# A nanobody interface on an Acidobacteriaceae beta-barrel protein

The target was an outer membrane protein beta-barrel domain-containing protein from Acidobacteriaceae, or possibly one domain of it. Its site combined strands bearing several basic side chains with loops rich in proline and other nonpolar residues.

Target sequence: MNLRSSFFLPLVLALTCATLQAQARLAIYGTVGGESVAHQSWTTAGTLGAYVGVSGAGPISLAIDGRADLSSNIKSGLFGPRLAIHPPVFPIKPYIELLIGGSGVKNGSTSFAARYVLGADTTILPRVDWRILDFSDGLNDIAGSHPKTLSTGLVLRF

Starting binder, a 125-residue nanobody: QVQLVESGGGSVQAGGSLRLSCAASGRTFSIKFMAWFRQAPGKERENVAVIDWPDGKAYYAESVKGRFTISRDNAKNTVYLQMNSLKPEDTAVYYCAAIESYFSQPANPLDYDYWGQGTQVTVSS

In silico complex, binder last:
Amino acid sequence: MNLRSSFFLPLVLALTCATLQAQARLAIYGTVGGESVAHQSWTTAGTLGAYVGVSGAGPISLAIDGRADLSSNIKSGLFGPRLAIHPPVFPIKPYIELLIGGSGVKNGSTSFAARYVLGADTTILPRVDWRILDFSDGLNDIAGSHPKTLSTGLVLRF
Amino acid sequence: QVQLVESGGGSVQAGGSLRLSCAASGRTFSIKFMAWFRQAPGKERENVAVIDWPDGKAYYAESVKGRFTISRDNAKNTVYLQMNSLKPEDTAVYYCAAIESYFSQPANPLDYDYWGQGTQVTVSS
């Protein structure tokens, strides 16, 4: 075995371990709440999504999140990094996300969307979290507006 | 997958010391946190101390900080709770628990995957 081939095996093993960890660290969530578009009154909106764990160090976890926002006016599909804090002595798990993807008005074209998310979860049953609050806001205009959402719901962890 | 067995409980006079042990067996490489909880009669189970299993970093509830020390022995797959300056208020059943998930909340007993059977600690005045 030459010296270069002995480095390839550890690299392959590391990549396979990372992908297996990601598959074993899945959460699925659904939330309901409101959406505000173009400084107007809030309307009902729903969100479905999932996140998969990538890494963790102490009370901090990193994941990739994907979500679909569903309202009567706007549809979106977004994904990006999620950073969460799991304080060892407090029951609240705050998180932030930066998400990119596509968004558009109903029956309209889809354009690039970037959003940030602030939220908090708490465990209420084994492998079930209450998503107490999930707030998101646009980092760019979609159809001349900065859509905002505020929602609550449940997370199932596997 | 993971089994936890506590030992070291008993009776002691106030101001005394006890050392609890929790031996882990099975798929211990998957553990992220281990912790001690306690439950006094008529009260909810509460977190006492948490240890980050890979790094050995320790975290404590305010009520025991400075008196209790959580530690680990990787060679024996065992976590310890050294309890000093014991008070009658420390009387409880002490439970060892473990978490496998990055997404779990270590302070919340509902989020622990594995539990031991508990060991009684009684502190008399």
């Amino acid at each position: 075995m030459n010296l270069r081939s002995s480095f390839f095996l550890p690299l392959v093993l590391a990549l396979t371990c990372a992908t297996l960890q990601a598959q074993a660290r899945l959460a699925i969530y659904g939330t309901v709440g409101g959406e505000s578009v173009a400084h107007q009154s809030w309307t009902t909106a729903g969100t479905l999504g999932a996140y998969v764990g990538v890494s963790g160090a102490g009370p901090i976890s990193l994941a990739i999140d994907g979500r679909a926002d569903l309202s009567s006016n706007i549809k979106s599909g977004l994904f990006g990094p999620r950073l969460a804090i799991h304080p060892p002595v407090f029951p609240i798990k705050p998180y932030i996300e930066l998400l990119i993807g596509g968004s558009g008005v109903k029956n309209g074209s889809t354009s690039f969307a970037a959003r940030y998310v602030l939220g908090a979860d708490t465990t209420i049953l084994p492998r079930v979290d209450w998503r107490i609050l999930d707030f998101s806001d646009g980092l760019n205009d979609i159809a001349g507006s900065h859509p905002k959402t505020l929602s609550t719901g449940l997370v199932l962890r596997f | 997958q993971v089994q936890l067995v506590e030992s070291g409980g008993g009776s002691v006079q106030a101001g005394g010391s006890l050392r609890l042990s929790c031996a882990a067996s099975g798929r211990t490489f998957s553990i992220k946190f281990m912790a001690w909880f306690r439950q006094a009669p008529g009260k909810e189970r509460e977190n006492v101390a948490v240890i980050d299993w890979p790094d050995g970093k320790a975290y404590y509830a305010e009520s025991v900080k400075g008196r209790f020390t959580i530690s680990r022995d990787n060679a024996k797959n065992t976590v310890y709770l050294q309890m000093n300056s014991l008070k009658p208020e420390d009387t409880a059943v002490y439970y060892c628990a473990a978490i496998e998930s990055y997404f779990s909340q270590p302070a919340n007993p509902l989020d622990y995957d594995y539990w031991g059977q508990g060991t009684q600690v009684t502190v008399s005045s």

All structures and binding outcomes were computed, and none came from an assay. Numbering is sequential along each chain and follows no antibody scheme. A script chose the swaps and applied them to the best design so far, called the template.

## CDR2 and the middle of CDR3

The first design put arginine in place of Tyr59 and isoleucine in place of Ser101, and the predicted effect on binding was strongly unfavorable. Tyr59, in CDR2, had rested against target Pro88, while Ser101, in CDR3, had only grazed target Arg25 and Arg157. The variant could not be placed reliably, so lost ring-to-proline packing was only a possible cause.

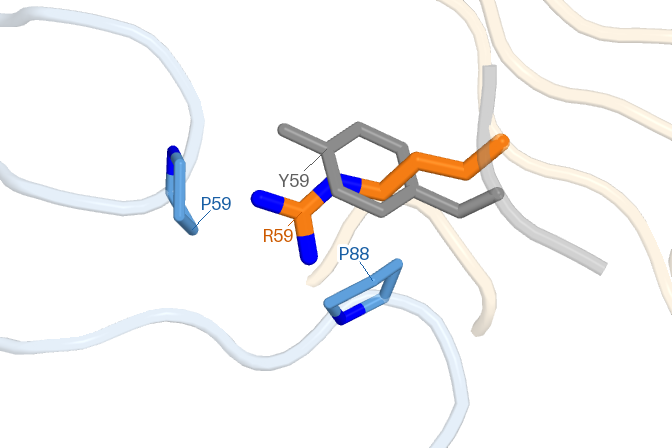
Arginine (orange) in place of binder Tyr59 (gray), with target Pro59 and Pro88 (blue). Here and below, any dashes link polar atoms that lie close in one sampled model; the description keeps to bonds found in a majority of the models.

With phenylalanine in place of Tyr59 and histidine in place of Phe103, predicted affinity decreased relative to the template. Phe103 had lain against target Arg25, Tyr51, Gly53, His86 and Arg157. A smaller, more polar ring may have filled that space less well, but no dependable model emerged, and neither swap was isolated.

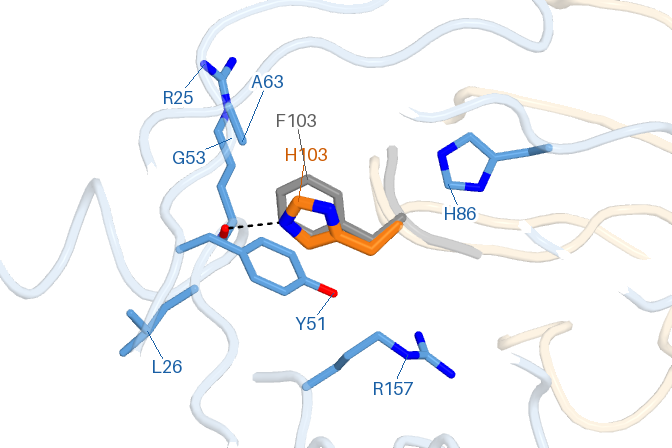
Histidine in place of binder Phe103, with target Arg25, Tyr51, His86 and Arg157.

In terms of modelled binding, combining asparagine in place of Asp52, aspartate in place of Tyr59, and tyrosine in place of both Glu100 and Ser104 was a large step backward. Asp52 had hydrogen-bonded to the backbone of target Gly58, and the backbones of Glu100 and Ser104 to target Arg25 and His86, respectively. Two added rings might have crowded CDR3, although the new arrangement was uncertain.

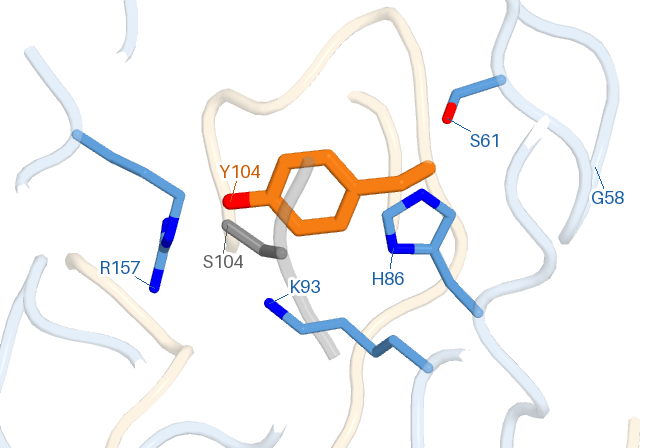
Tyrosine in place of binder Ser104, laid onto the template's pose, with target His86, Lys93 and Arg157.

The design with arginine in place of Gln105 was classed by prediction as strongly affinity-lowering. Gln105 had packed against target Pro91 and Lys93. No trustworthy pose was found, but a longer, positive side chain beside that lysine was a plausible source of repulsion.

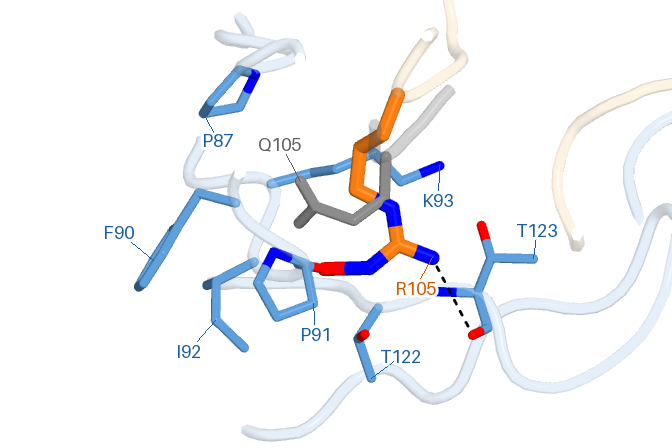
Arginine in place of binder Gln105, with target Phe90, Pro91, Lys93 and Thr123.

Owing to glutamate in place of both Phe103 and Ala107, the modelled complex weakened. Ala107 had touched target Val89 and Phe90 and shared a backbone hydrogen bond with target Pro88. A carboxylate would probably suit that nonpolar patch poorly, though the geometry was unresolved and the Phe103 ring was removed at the same time.

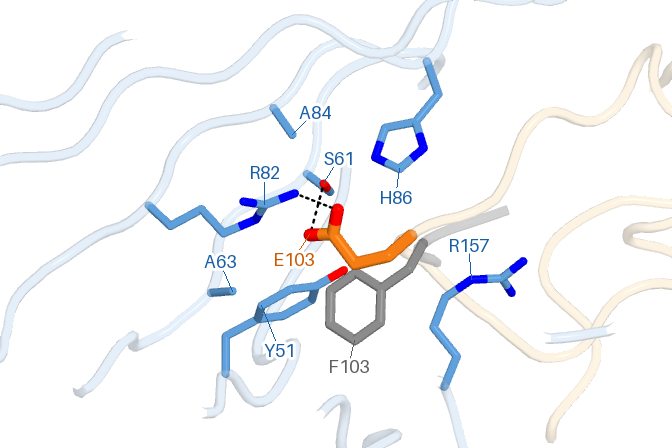
Glutamate in place of binder Phe103, with target Tyr51, Ser61, Arg82 and His86.

For the design with leucine in place of Tyr102, predicted affinity improved, and it replaced the starting sequence as the template. The tyrosine had leaned on target Arg25 and Gly56, its backbone hydrogen-bonded to target His86. Leucine instead met target Gly53, Ser55 and Ser61, suggesting that a compact aliphatic group fitted better over these small strand residues.

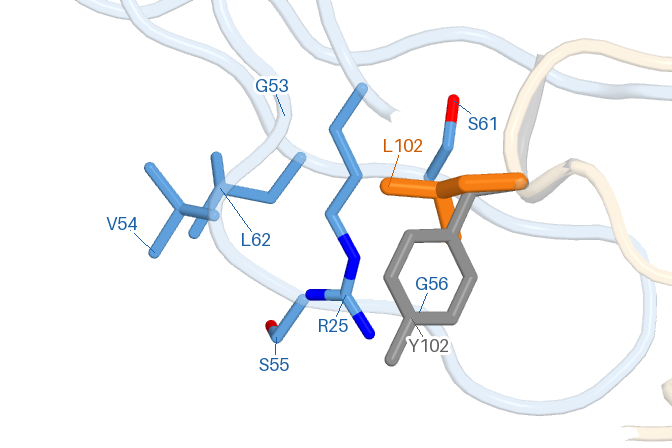
Leucine in place of binder Tyr102, with target Arg25, Gly53, Ser55 and Ser61.

Lysine in place of Tyr59 was evaluated with threonine in place of Ser101, and the computed verdict was strongly unfavorable. The template's Tyr59 still met target Pro88, whereas Ser101 merely brushed target Arg157. Without a credible pose, this design alone could not distinguish the two swaps.

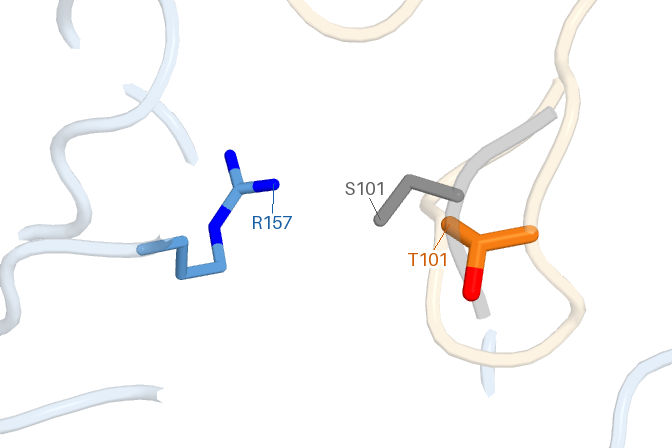
Threonine in place of binder Ser101, laid onto the template's pose, with target Arg157.

With lysine in place of Tyr59 alone, predicted affinity fell far below the template's, so this swap sufficed for a large loss. Placement again remained uncertain. A flexible, charged chain was presumably a poor substitute for a flat ring against target Pro88.

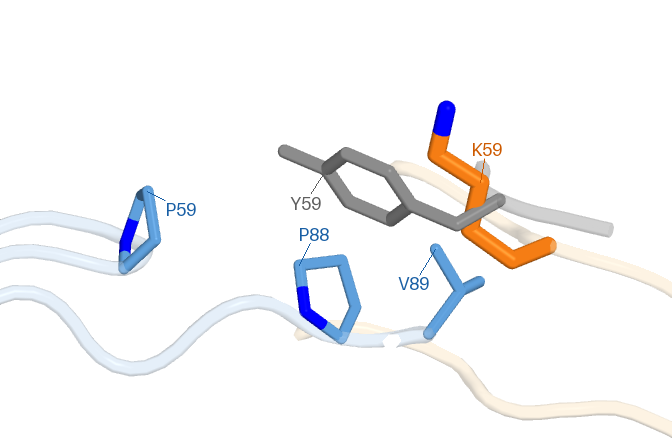
Lysine in place of binder Tyr59, with target Pro59, Pro88 and Val89.

## The flanks of CDR3

In terms of predicted binding, aspartate in place of Glu100 with glycine in place of Asp111 was an improvement, and both were carried forward. Glu100 had made no persistent contact in the template, whereas the shorter Asp100 formed a salt bridge with target Arg25. Glycine gave up a hydrogen bond to target Thr123 and a salt bridge to target Arg157, but also removed a negative charge near target Asp129. Either swap could have supplied the gain, and nearby backbone hydrogen bonds shifted too.

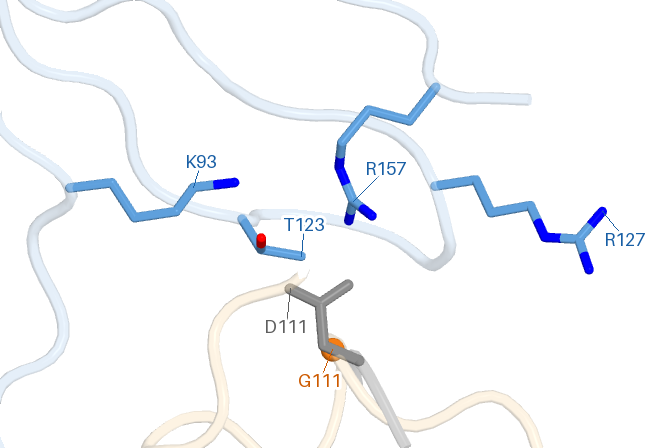
Glycine in place of binder Asp111, with target Lys93, Thr123, Arg127 and Arg157.

Asparagine in place of Asp100 with threonine in place of Leu110 was predicted to be strongly affinity-lowering. Asparagine lacked the charge that had paired with target Arg25, and threonine offered less nonpolar surface for target Ile124, Leu125 and Pro126, where leucine had sat. Both explanations were tentative, since the complex could not be modelled with confidence.

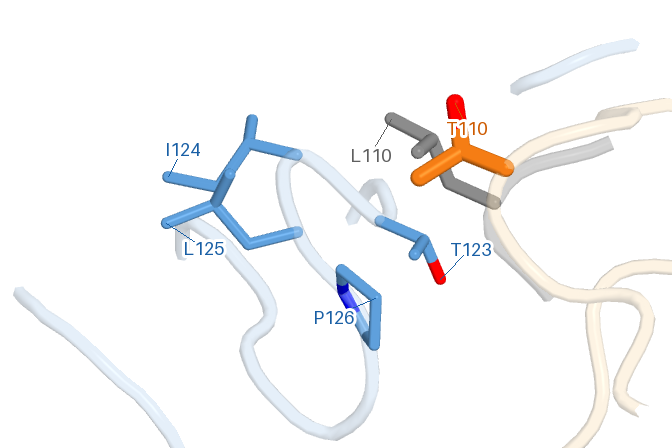
Threonine in place of binder Leu110, with target Ile124, Leu125 and Pro126.

## CDR3 around target His86 and Lys93

Owing to threonine in place of Asp100, glutamate in place of Ser101, leucine in place of Phe103 and asparagine in place of Gln105, the complex was predicted to weaken. Glu101 gained salt bridges to target Arg127 and Arg157, but Thr100 lost the one to target Arg25. Leu103 covered less of the strands than phenylalanine had, and Asn105 hydrogen-bonded to target Phe90 instead of Pro91 and Thr123. The losses apparently outweighed the new charge pairs.

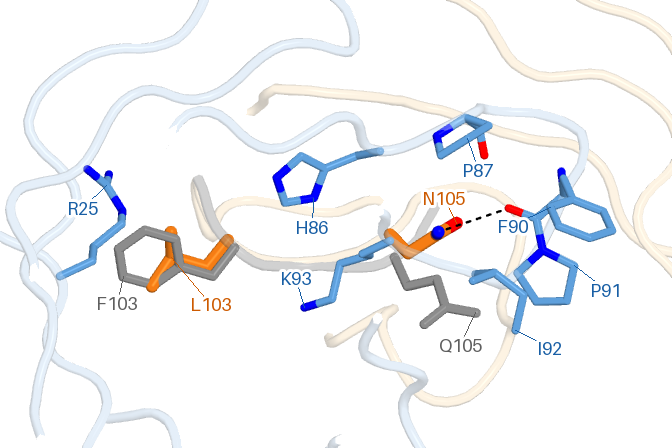
Leucine in place of binder Phe103 and asparagine in place of Gln105, with target Arg25, His86, Phe90 and Lys93.

For the design with serine in place of Pro54, glutamate in place of Phe103, serine in place of Gln105 and aspartate in place of Gly111, computed affinity improved, making it the template. Glu103 traded broad packing for a salt bridge to target Arg82 and hydrogen bonds to target Ser61 and His86, while still touching target Tyr51.

The restored Asp111 paired with target Lys93 and Arg157 and hydrogen-bonded to target Thr123. Ser105 kept only its contact with target Lys93, and binder position 54 made no lasting contact before or after. Better charge matching was a likely explanation, although no swap was isolated. Glu103 had earlier accompanied a loss alongside Glu107, so its companions probably mattered.

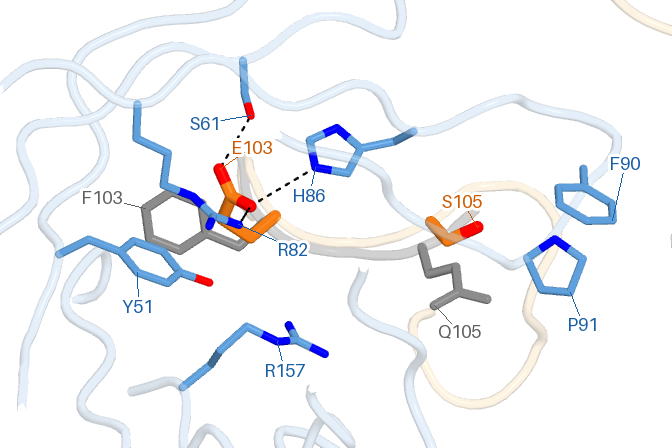
Glutamate in place of binder Phe103 and serine in place of Gln105, with target Tyr51, Ser61, Arg82 and His86.

Methionine in place of Phe33, glycine in place of Ser101, phenylalanine in place of Ser105 and glutamate in place of Asp111 were evaluated together, and the prediction was strongly unfavorable. Phe33, in CDR1, had covered target Gly58, while Ser105 and Asp111 had both met target Lys93. Larger residues may have crowded that lysine, and glycine may have loosened CDR3, but no reliable structure supported either idea.

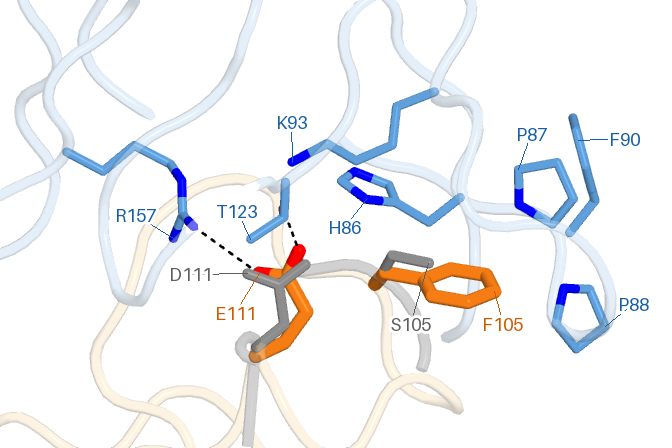
Phenylalanine in place of binder Ser105 and glutamate in place of Asp111, with target Lys93, Thr123 and Arg157.

With aspartate in place of Ser104, predicted affinity decreased sharply relative to the template. Serine had only skimmed target His86 and Arg157. Aspartate made a backbone hydrogen bond to the former and a salt bridge to the latter, while binder Leu102 lost target Gly53 and gained Gly56. These largely attractive contacts did not explain the loss.

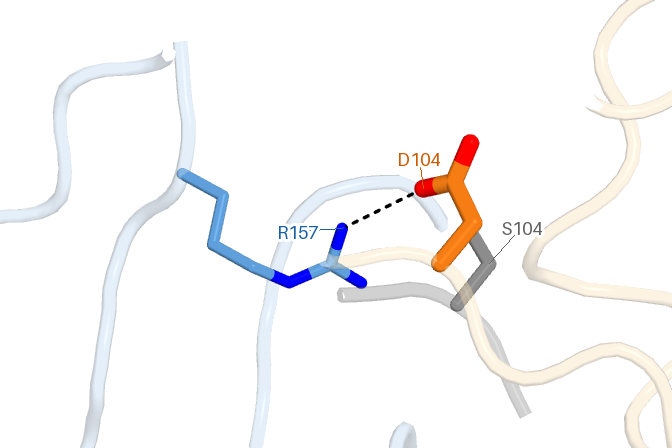
Aspartate in place of binder Ser104, with target Arg157.

In terms of expected binding, threonine in place of Pro106 was a large step backward. Proline had nestled against target His86 and Pro88. Threonine instead hydrogen-bonded to the Pro88 backbone, and binder Ala107 lost contact with target Phe90. The proline ring probably supplied both packing and a loop shape that new hydrogen bonds could not replace.

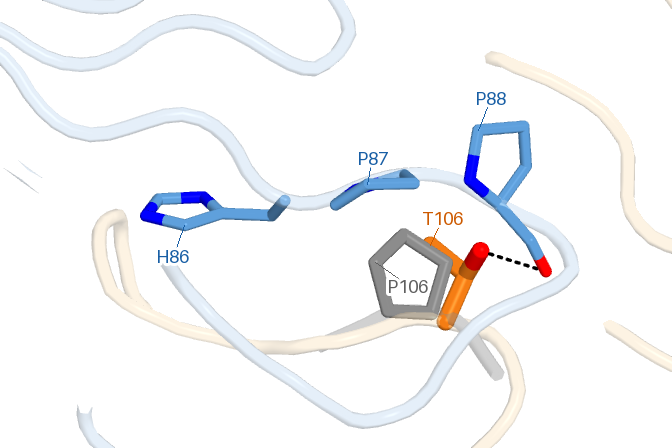
Threonine in place of binder Pro106, with target His86, Pro87 and Pro88.

## The whole interface

The best design carried serine in place of Pro54, aspartate in place of Glu100, leucine in place of Tyr102, glutamate in place of Phe103 and serine in place of Gln105. Its predicted binding was far better than the starting design's, and its interface was modelled with moderate confidence.

Final sequence: QVQLVESGGGSVQAGGSLRLSCAASGRTFSIKFMAWFRQAPGKERENVAVIDWSDGKAYYAESVKGRFTISRDNAKNTVYLQMNSLKPEDTAVYYCAAIDSLESSPANPLDYDYWGQGTQVTVSS

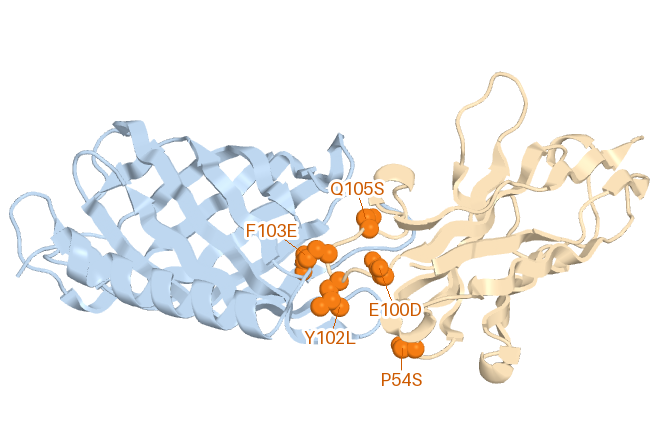
The final complex, with the target pale blue, the binder pale orange and side chains that differ from the start as orange spheres.

The predictions favored an interface carried mainly by CDR3, with acids at binder positions 103, 111 and 113 facing target Arg82, Lys93 with Arg157, and Arg127, respectively. Aspartate was also retained at binder position 100, although its bridge to target Arg25 appeared in only some models. Packing came from a compact Leu102 over the strands and from binder Phe33, Tyr59, Pro106, Ala107 and Leu110 against the target's nonpolar loops and strand residue Ile124. A small polar side chain was accommodated at binder position 105.

Single swaps argued against lysine at binder position 59, aspartate at 104, arginine at 105 and threonine at 106. Evidence against glutamate at 107 or threonine at 110 came only from combinations. Overall, the predictions favored selectively placed acids with the tyrosine and proline packing on target Pro88 preserved, and an extra salt bridge was no assurance of a gain.